# Fitting an antibody to a lysine-rich face of a molybdate metabolism regulator

A lone tryptophan sits among the lysines and tyrosines of one face of the molybdate metabolism regulator from Planococcus, where a helix runs alongside several strands. This face is the site for an antibody Fv, made of heavy and light variable domains. The target sequence may represent just one domain of the regulator.

Target: MEKSLVCITAYSNKFWKIKAQGNVFIVLYGKIGSGGSVNTKEFPSEELCLKEAYKLIDSKLKKGYRESDQEEEWSSRFSQKLDNLK

Starting Fv: VH: QVQLVQSGGEVKKPGASVKVSCKASGYTFTYADISWVRQAPGQGLEWMGWIDTYNGLINYEQKFQGRVTMTTDTSTGTAYMELRSLTSDDTAVYYCARELDLQFYDDKVDGFDVWGQGTTVTVSS VL: DIQLTQSPDSLAVSLGERATINCKSSQSLHRSGSGLDYLAWYQQKPGQPPKLLIYWASTRYSGVPDRFSGSGSGTDFTLTISSLQAEDVAVYYCQQLYRAPYTFGGGTKVDIK

Predicted structure:
Amino acid sequence: MEKSLVCITAYSNKFWKIKAQGNVFIVLYGKIGSGGSVNTKEFPSEELCLKEAYKLIDSKLKKGYRESDQEEEWSSRFSQKLDNLK
Amino acid sequence: QVQLVQSGGEVKKPGASVKVSCKASGYTFTYADISWVRQAPGQGLEWMGWIDTYNGLINYEQKFQGRVTMTTDTSTGTAYMELRSLTSDDTAVYYCARELDLQFYDDKVDGFDVWGQGTTVTVSS
Amino acid sequence: DIQLTQSPDSLAVSLGERATINCKSSQSLHRSGSGLDYLAWYQQKPGQPPKLLIYWASTRYSGVPDRFSGSGSGTDFTLTISSLQAEDVAVYYCQQLYRAPYTFGGGTKVDIK
């Protein structure tokens, strides 16, 4: 499961991306055009991981983030960050 | 021991500005958003806006757009709200309140779990 | 903007009896992704800031007594105090956190009868 969100306003130019694989999800976020920061969380099950991931997605949507079709760009950054944490 | 401590009450004349501070302690400041809420005498709660303390994202309620500025100082863990062009209708208690950013916390709360003590702003001629 | 209508405006309940407060939203507060309803309940006593009681419609905040419960979904929500205590005399507010602006209900004053 994977979602990419952006918040672009007169005051903000931010991205937020999440990928859930098995019982782990990874979040990549920051200013659009930057390398960003990473957050990871592990859960006892895939089901709980997805539930918690959707809570995060909803928390960003309610702040004014919206879905973006910008895919693939973060896949390389995601894989590299994940390898550094394993 | 998590707390938000606000600056003292102020008396202002119409047309002036007020800047209220809200100092956070007992938690990582950038891990929670700060909202500002006001309450006129004998009235209910009115949400004014919030600031994301991590990335600087701002969301102001439309009626305050153009009159309000919300800022933070991450080095001191302090949020600020400035309201300009005051009128007597702005007489109220002004609260800051935090909402935990679910990204940074394992135990989730999706509400305003910690409030400042309130700052009374009185606008009179 | 999402409007919240609380009822009643005031309520008098005998000590130890049940108090019931309603909150109606002008649109659904349910998000299908999380499966949650984004409604919170607060208690406010004179001269004090509000205190969080309930979030996600039915989740009790840490340290809140078991006599406080929230229920409902979509547009219709209820705060119940199962056995009213003297310290429960306050004004109660609902708030939606579905989408900014994070509007509040008008409040319900609860008194001992």

All the effects described here come from evaluating the interface in computer-predicted structures, and none is measured. Antibody residues carry the prefix H: or L:, target residues have no prefix, and numbering is sequential along each chain. Each mutant is compared with the baseline, the best design up to that point.

## The binding loops along the helix

For the L:L97D mutant, we'd expect binding on par with the baseline's. The leucine, in CDR-L3, only brushes K62, whereas aspartate forms a salt bridge with it. H:Q103 also gains contact with L56, but L:Y102 loses its hydrogen bond to the K62 backbone. Since H:E99 and H:D110 already pair with K62, another carboxylate may have little to add. The baseline stays.

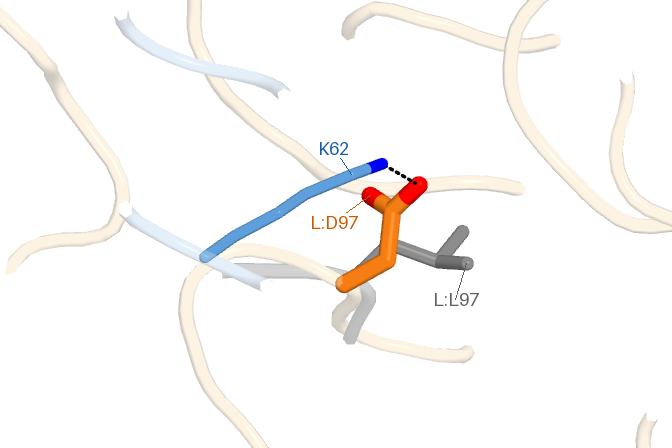
L:L97D beside K62, with the old side chain in gray, the new one in orange and the target in blue. The close-ups each come from a single predicted structure, whose polar contacts are dashed; a bond that most other predictions lack is treated as absent in the text.

According to the prediction, H:F104L/H:K108N/H:D110S binds far worse than the baseline, with no reliable pose. In the baseline's CDR-H3, H:F104 rests against Y29, H:K108 lies near the like-charged K41, and H:D110 pairs with K62. Any relief of repulsion may be outweighed by losing a ring and a salt bridge, though the three effects cannot be separated.

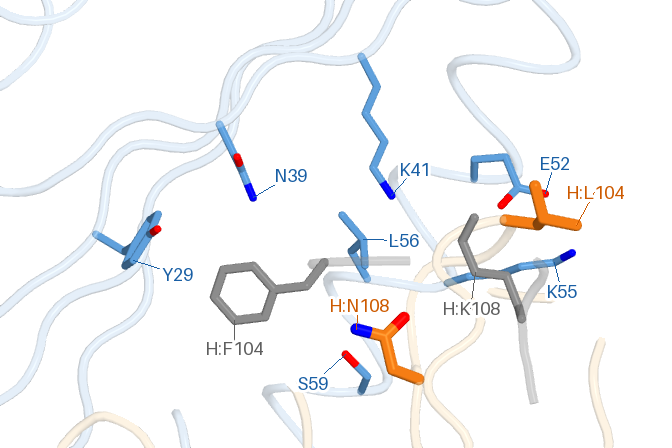
H:F104L and H:K108N, overlaid on the baseline pose, near Y29, K41 and E52.

With L:S34Q, the antibody is predicted to grip the target worse, and its placement becomes uncertain. This CDR-L1 serine lies against K55 and hydrogen-bonds to D58 through both backbone and side chain. Glutamine can also donate hydrogen bonds, but is probably too long to reproduce that close geometry.

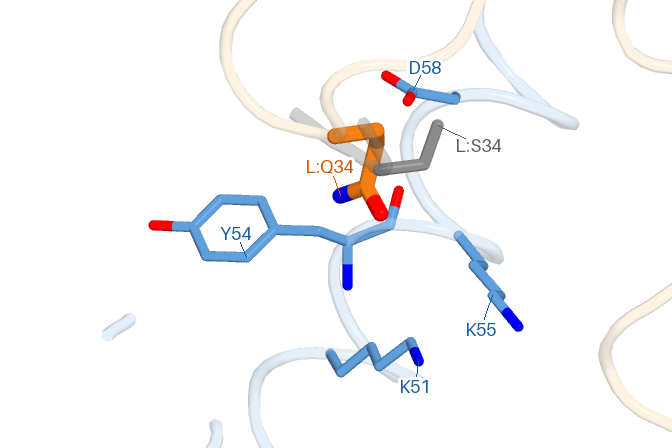
L:S34Q with K51, Y54, K55 and D58.

For H:D101G, we'd expect much weaker binding, and no convincing pose emerges. The aspartate, in CDR-H3, forms salt bridges with both K60 and K63. Glycine removes the charge and makes the loop more flexible, either of which could be costly.

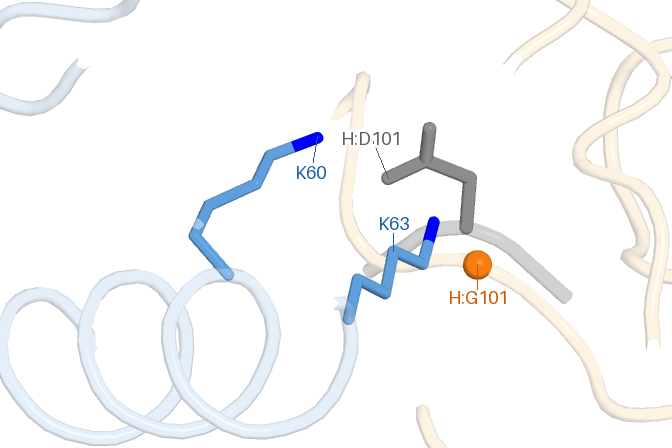
H:D101G with K60 and K63.

The prediction has L:G33R binding worse than the baseline, without a dependable pose. The CDR-L1 glycine only grazes Y54 and D58. Arginine might seem a natural partner for D58, but the loop may lack room for it or need a backbone shape that glycine allows.

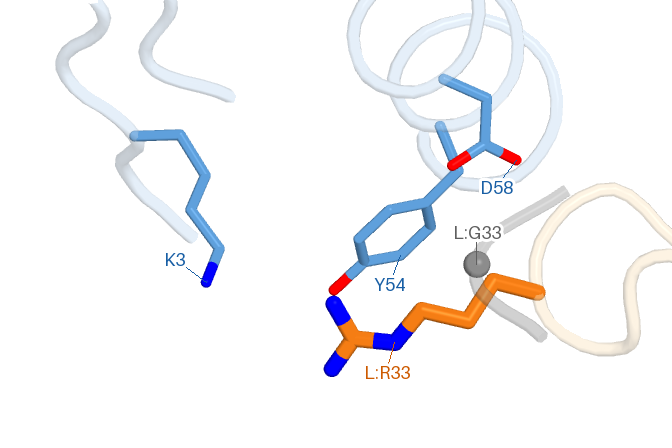
L:G33R with K3, Y54 and D58.

## The flanks of the site

With H:L57I, the modelled grip is worse and the pose is in doubt. The leucine, in CDR-H2, sits against C7. Isoleucine is equally large and hydrophobic but branches closer to the backbone, so shape is the likely difficulty. The starting design remains the baseline.

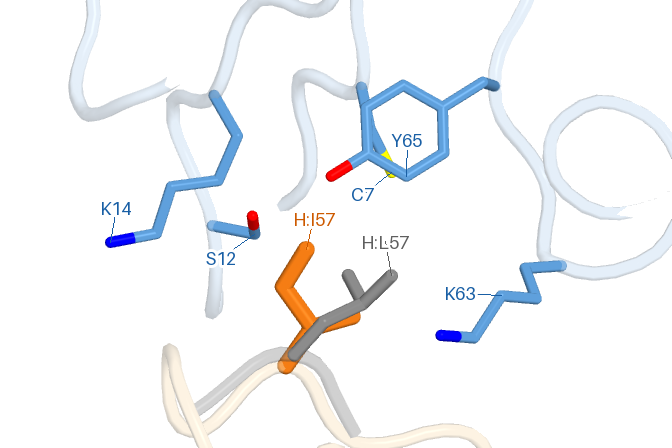
H:L57I, overlaid on the baseline pose, with C7, S12, K14, K63 and Y65.

For L:W56P, we'd expect about the same binding as the baseline's. The CDR-L2 tryptophan lies against K55, while proline makes no consistent contact. Elsewhere, H:L102 leaves S59 and H:K108 moves away from K41, while L:Y55 gains a hydrogen bond to K62, H:L57 reaches S12 and H:Q103 reaches L56. These shifts may offset the missing ring. The mutation is not kept.

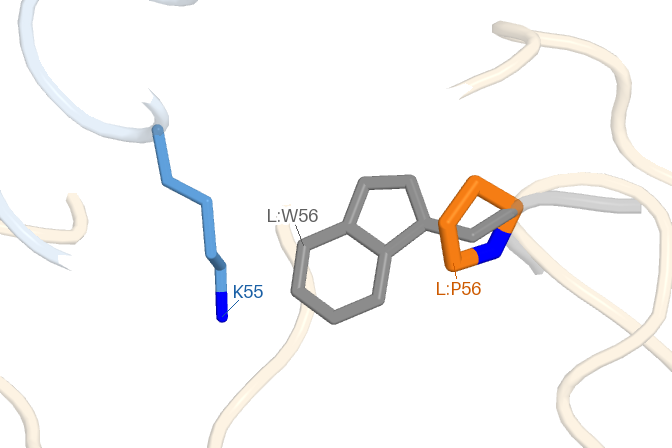
L:W56P beside K55.

According to the prediction, L:Y38F binds better than the baseline. The CDR-L1 tyrosine scarcely meets D58 and K62, whereas phenylalanine packs against both. Removing the hydroxyl plausibly lets the ring settle closer to the helix. The heavy chain adjusts too: H:Y54 hydrogen-bonds to S37, H:Y60 meets Y11 and H:Q103 meets L56, although H:F104 loses Y29. This mutant becomes the baseline.

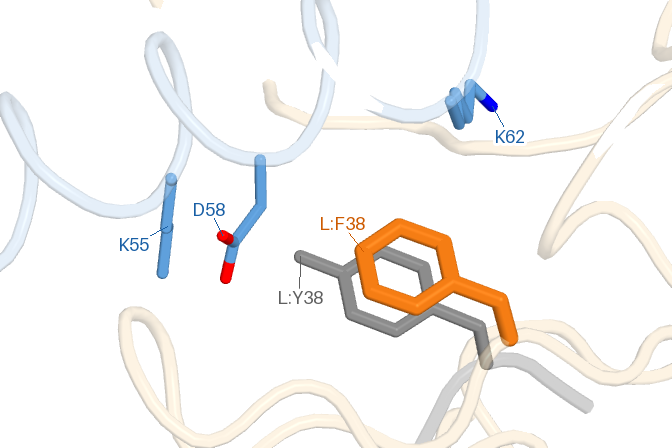
L:Y38F with K55, D58 and K62.

## Around D58 and K63

With H:D101L/L:R31H/L:S34A, the antibody is predicted to grip far worse, and it cannot be placed with confidence. Leucine cannot keep the salt bridges to K60 and K63, and alanine lacks the hydroxyl that bonds to D58. Histidine shortens a CDR-L1 arginine that extends along D58, L61 and K62. Any of these could contribute, and the result fits the earlier single mutations at H:D101 and L:S34.

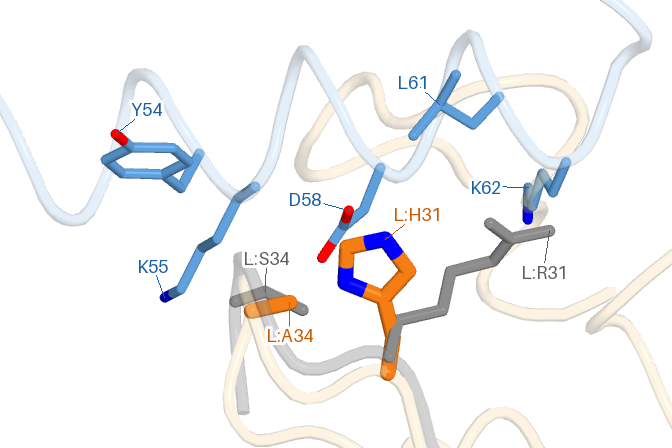
L:S34A and L:R31H, overlaid on the baseline pose, with K55, D58, L61 and K62.

For L:G33D, we'd expect far weaker binding, again with no trustworthy pose. A carboxylate replacing the glycine's light touch on Y54 and D58 could repel D58. Yet arginine also fares poorly here, so the simpler inference is that this position favors having no side chain.

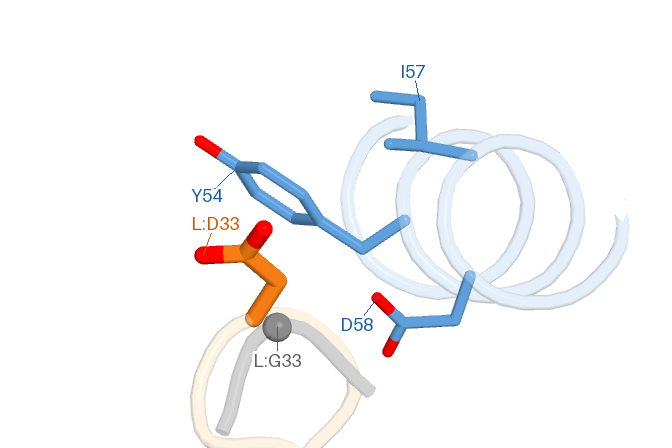
L:G33D with Y54, I57 and D58.

In the prediction, H:D33K binds far worse than the baseline and has no well-defined pose. The CDR-H1 aspartate forms a salt bridge with K63. Reversing its charge presumably turns that attraction into repulsion.

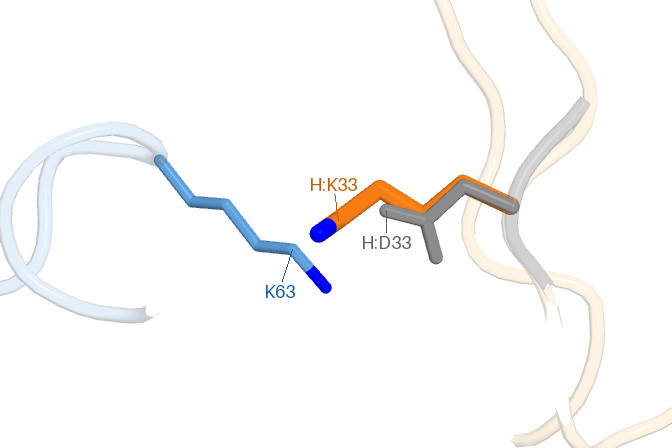
H:D33K, overlaid on the baseline pose, beside K63.

With L:R31Y, the computed grip is far worse and the pose is unresolved. Arginine offers a long, flexible chain to D58, L61 and K62, and a positive charge that suits the nearby D58. A rigid, neutral ring probably supplies neither advantage. The baseline still carries only L:Y38F.

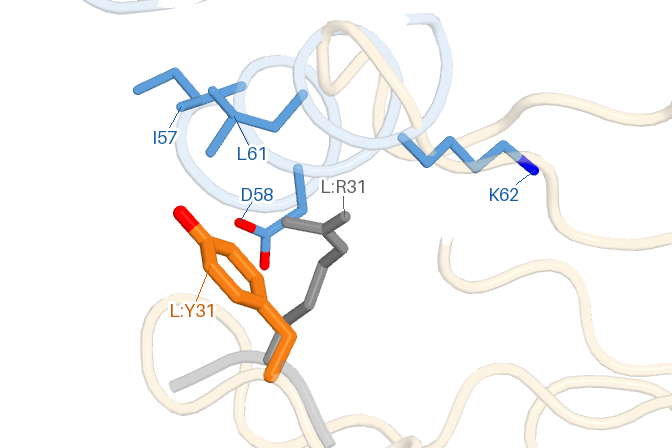
L:R31Y, overlaid on the baseline pose, with I57, D58, L61 and K62.

## CDR-H2 on the strands and the light chain at K62

For H:N55D/H:D106P/L:A100P, we'd expect stronger binding than the baseline's. In CDR-H2, H:N55 packs against K14 and makes a backbone hydrogen bond to it, plus a hydrogen bond to Y65. Aspartate keeps the packing and exchanges those bonds for a salt bridge with K14. In CDR-H3, H:P106 gives up a salt bridge with K41 and only skims K41 and E52. In CDR-L3, L:P100 is as marginal to K62 as the alanine.

Elsewhere, H:Q103 gains packing on Y29, while the contacts of H:Y54 with S37, H:L57 with Y65 and H:Y60 with Y11 disappear. The new charge pair may help, and the prolines may stiffen their loops, but no single mutation can be credited. All three enter the baseline.

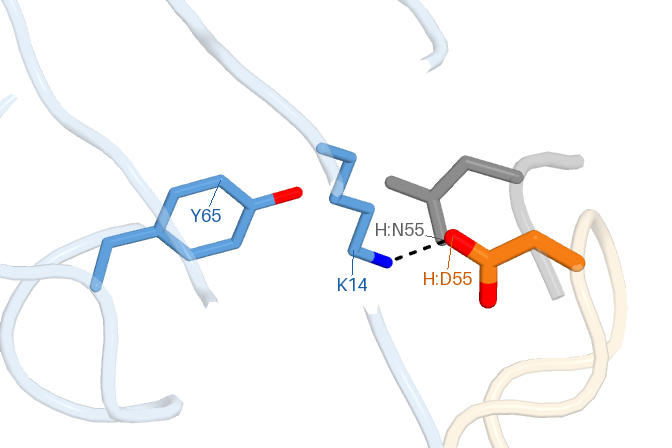
H:N55D with K14 and Y65.

According to the prediction, L:L97W binds worse than this new baseline. Tryptophan, like leucine, hardly reaches K62, so the extra bulk buys nothing at the interface. The contacts do not explain the decline.

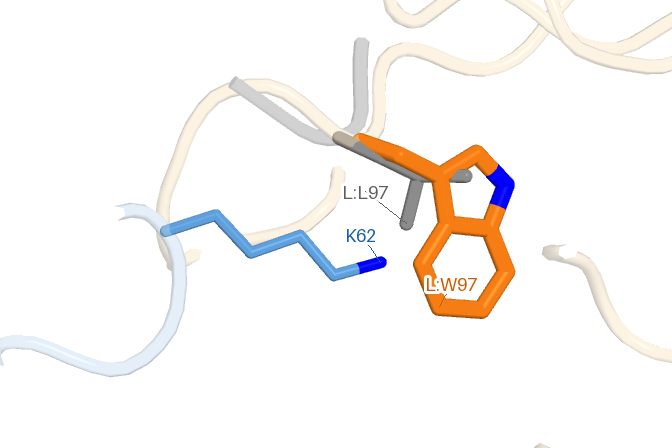
L:L97W beside K62.

With L:R31Y on the updated baseline, the predicted grip is once more far worse. This time tyrosine packs against the same D58, L61 and K62 as arginine, but the antibody shifts on the target. Touching the same residues evidently does not guarantee an equivalent fit.

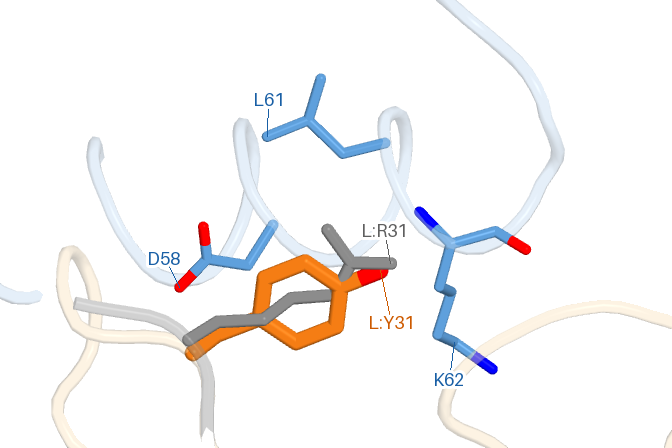
L:R31Y with D58, L61 and K62.

For H:L57A, we'd expect binding to be stronger than the baseline's. Alanine gives up leucine's contact with C7 and only lightly touches Y11, S12 and K14, while H:D52 loses its salt bridge with K63. These losses do not account for a gain. Taken with the earlier isoleucine result, the outcome suggests a cramped position where a small side chain lets CDR-H2 sit more comfortably. The mutation joins the baseline.

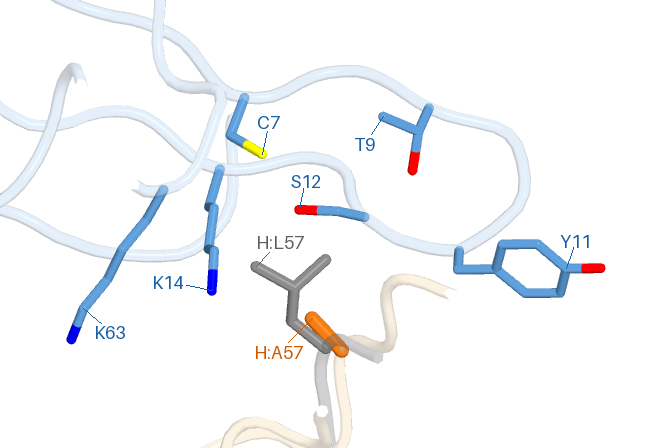
H:L57A with C7, Y11, S12, K14 and K63.

The prediction shows L:L97F binding much as the baseline does. Phenylalanine packs against K62 where leucine only approaches it, but this contact, like the aspartate's salt bridge, brings no clear benefit. Leucine stays.

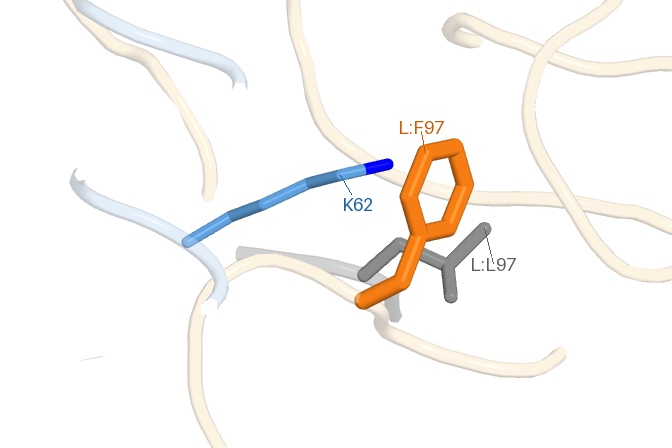
L:L97F beside K62.

With H:D55N/H:I58T/L:P100A, the antibody is expected to grip worse. Asparagine loses the salt bridge and most of the contact with K14, and threonine loses the packing of the CDR-H2 isoleucine against Y11. L:A100 remains peripheral to K62, as the proline is. Weaker attachment of CDR-H2 to the target is a reasonable explanation, although the mutations are not isolated. The baseline is retained.

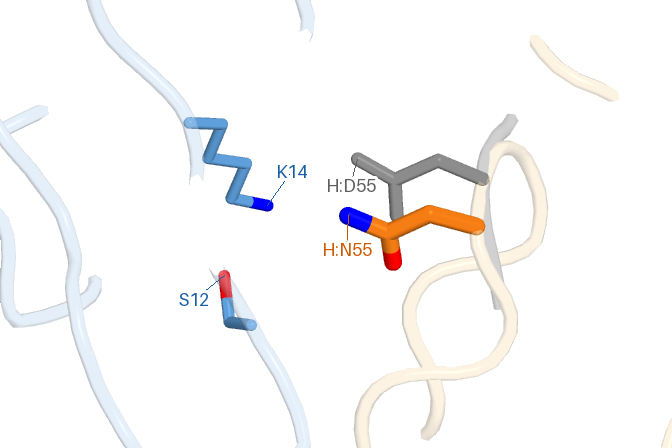
H:D55N with S12 and K14.

## The assembled interface

The best design carries H:N55D/H:L57A/H:D106P/L:Y38F/L:A100P. It is predicted to bind far better than the starting Fv, with moderate confidence in the modelled interface.

Final Fv: VH: QVQLVQSGGEVKKPGASVKVSCKASGYTFTYADISWVRQAPGQGLEWMGWIDTYDGAINYEQKFQGRVTMTTDTSTGTAYMELRSLTSDDTAVYYCARELDLQFYPDKVDGFDVWGQGTTVTVSS VL: DIQLTQSPDSLAVSLGERATINCKSSQSLHRSGSGLDFLAWYQQKPGQPPKLLIYWASTRYSGVPDRFSGSGSGTDFTLTISSLQAEDVAVYYCQQLYRPPYTFGGGTKVDIK

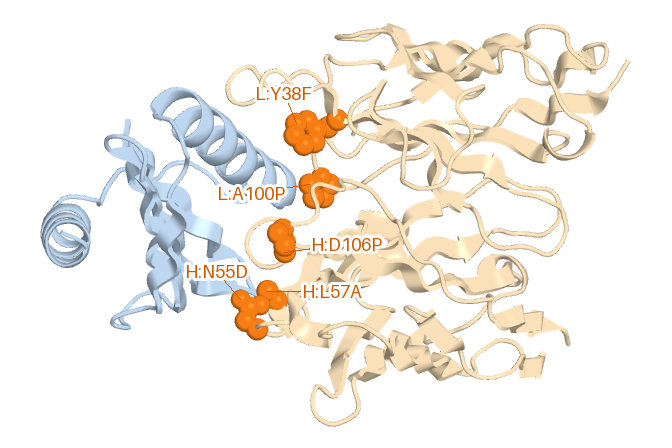
The final complex, with the target in pale blue, the antibody in pale orange and the side chains that differ from the start as orange spheres.

## What the target wants

The predictions favor carboxylates facing the target's lysines. H:D33 pairs with K63, H:D101 with K60, H:E99 and H:D110 with K62, and H:D52 and H:D55 with K14. Single mutations support H:D33 and H:D101 most directly, while the evidence for H:D55 and H:D110 comes from combinations. Around these charges, H:Q103 hydrogen-bonds to W16 and K60, H:Y54 and H:F104 set rings against Y29, H:I58 covers Y11, and H:L102 lies along the helix.

Near D58, the predictions favor a closely fitted CDR-L1, with a long, positive arginine at L:31, glycine at L:33, a small hydrogen-bonding serine at L:34 and a ring without a hydroxyl at L:38. On the strand side, they prefer alanine to a branched side chain at H:57.

The changes they disfavor are removing or reversing the charges that face K60 and K63, enlarging L:G33 or L:S34, and putting tyrosine at L:31. Extra contact with K62 from L:97 offers no predicted advantage, and tryptophan there is best avoided.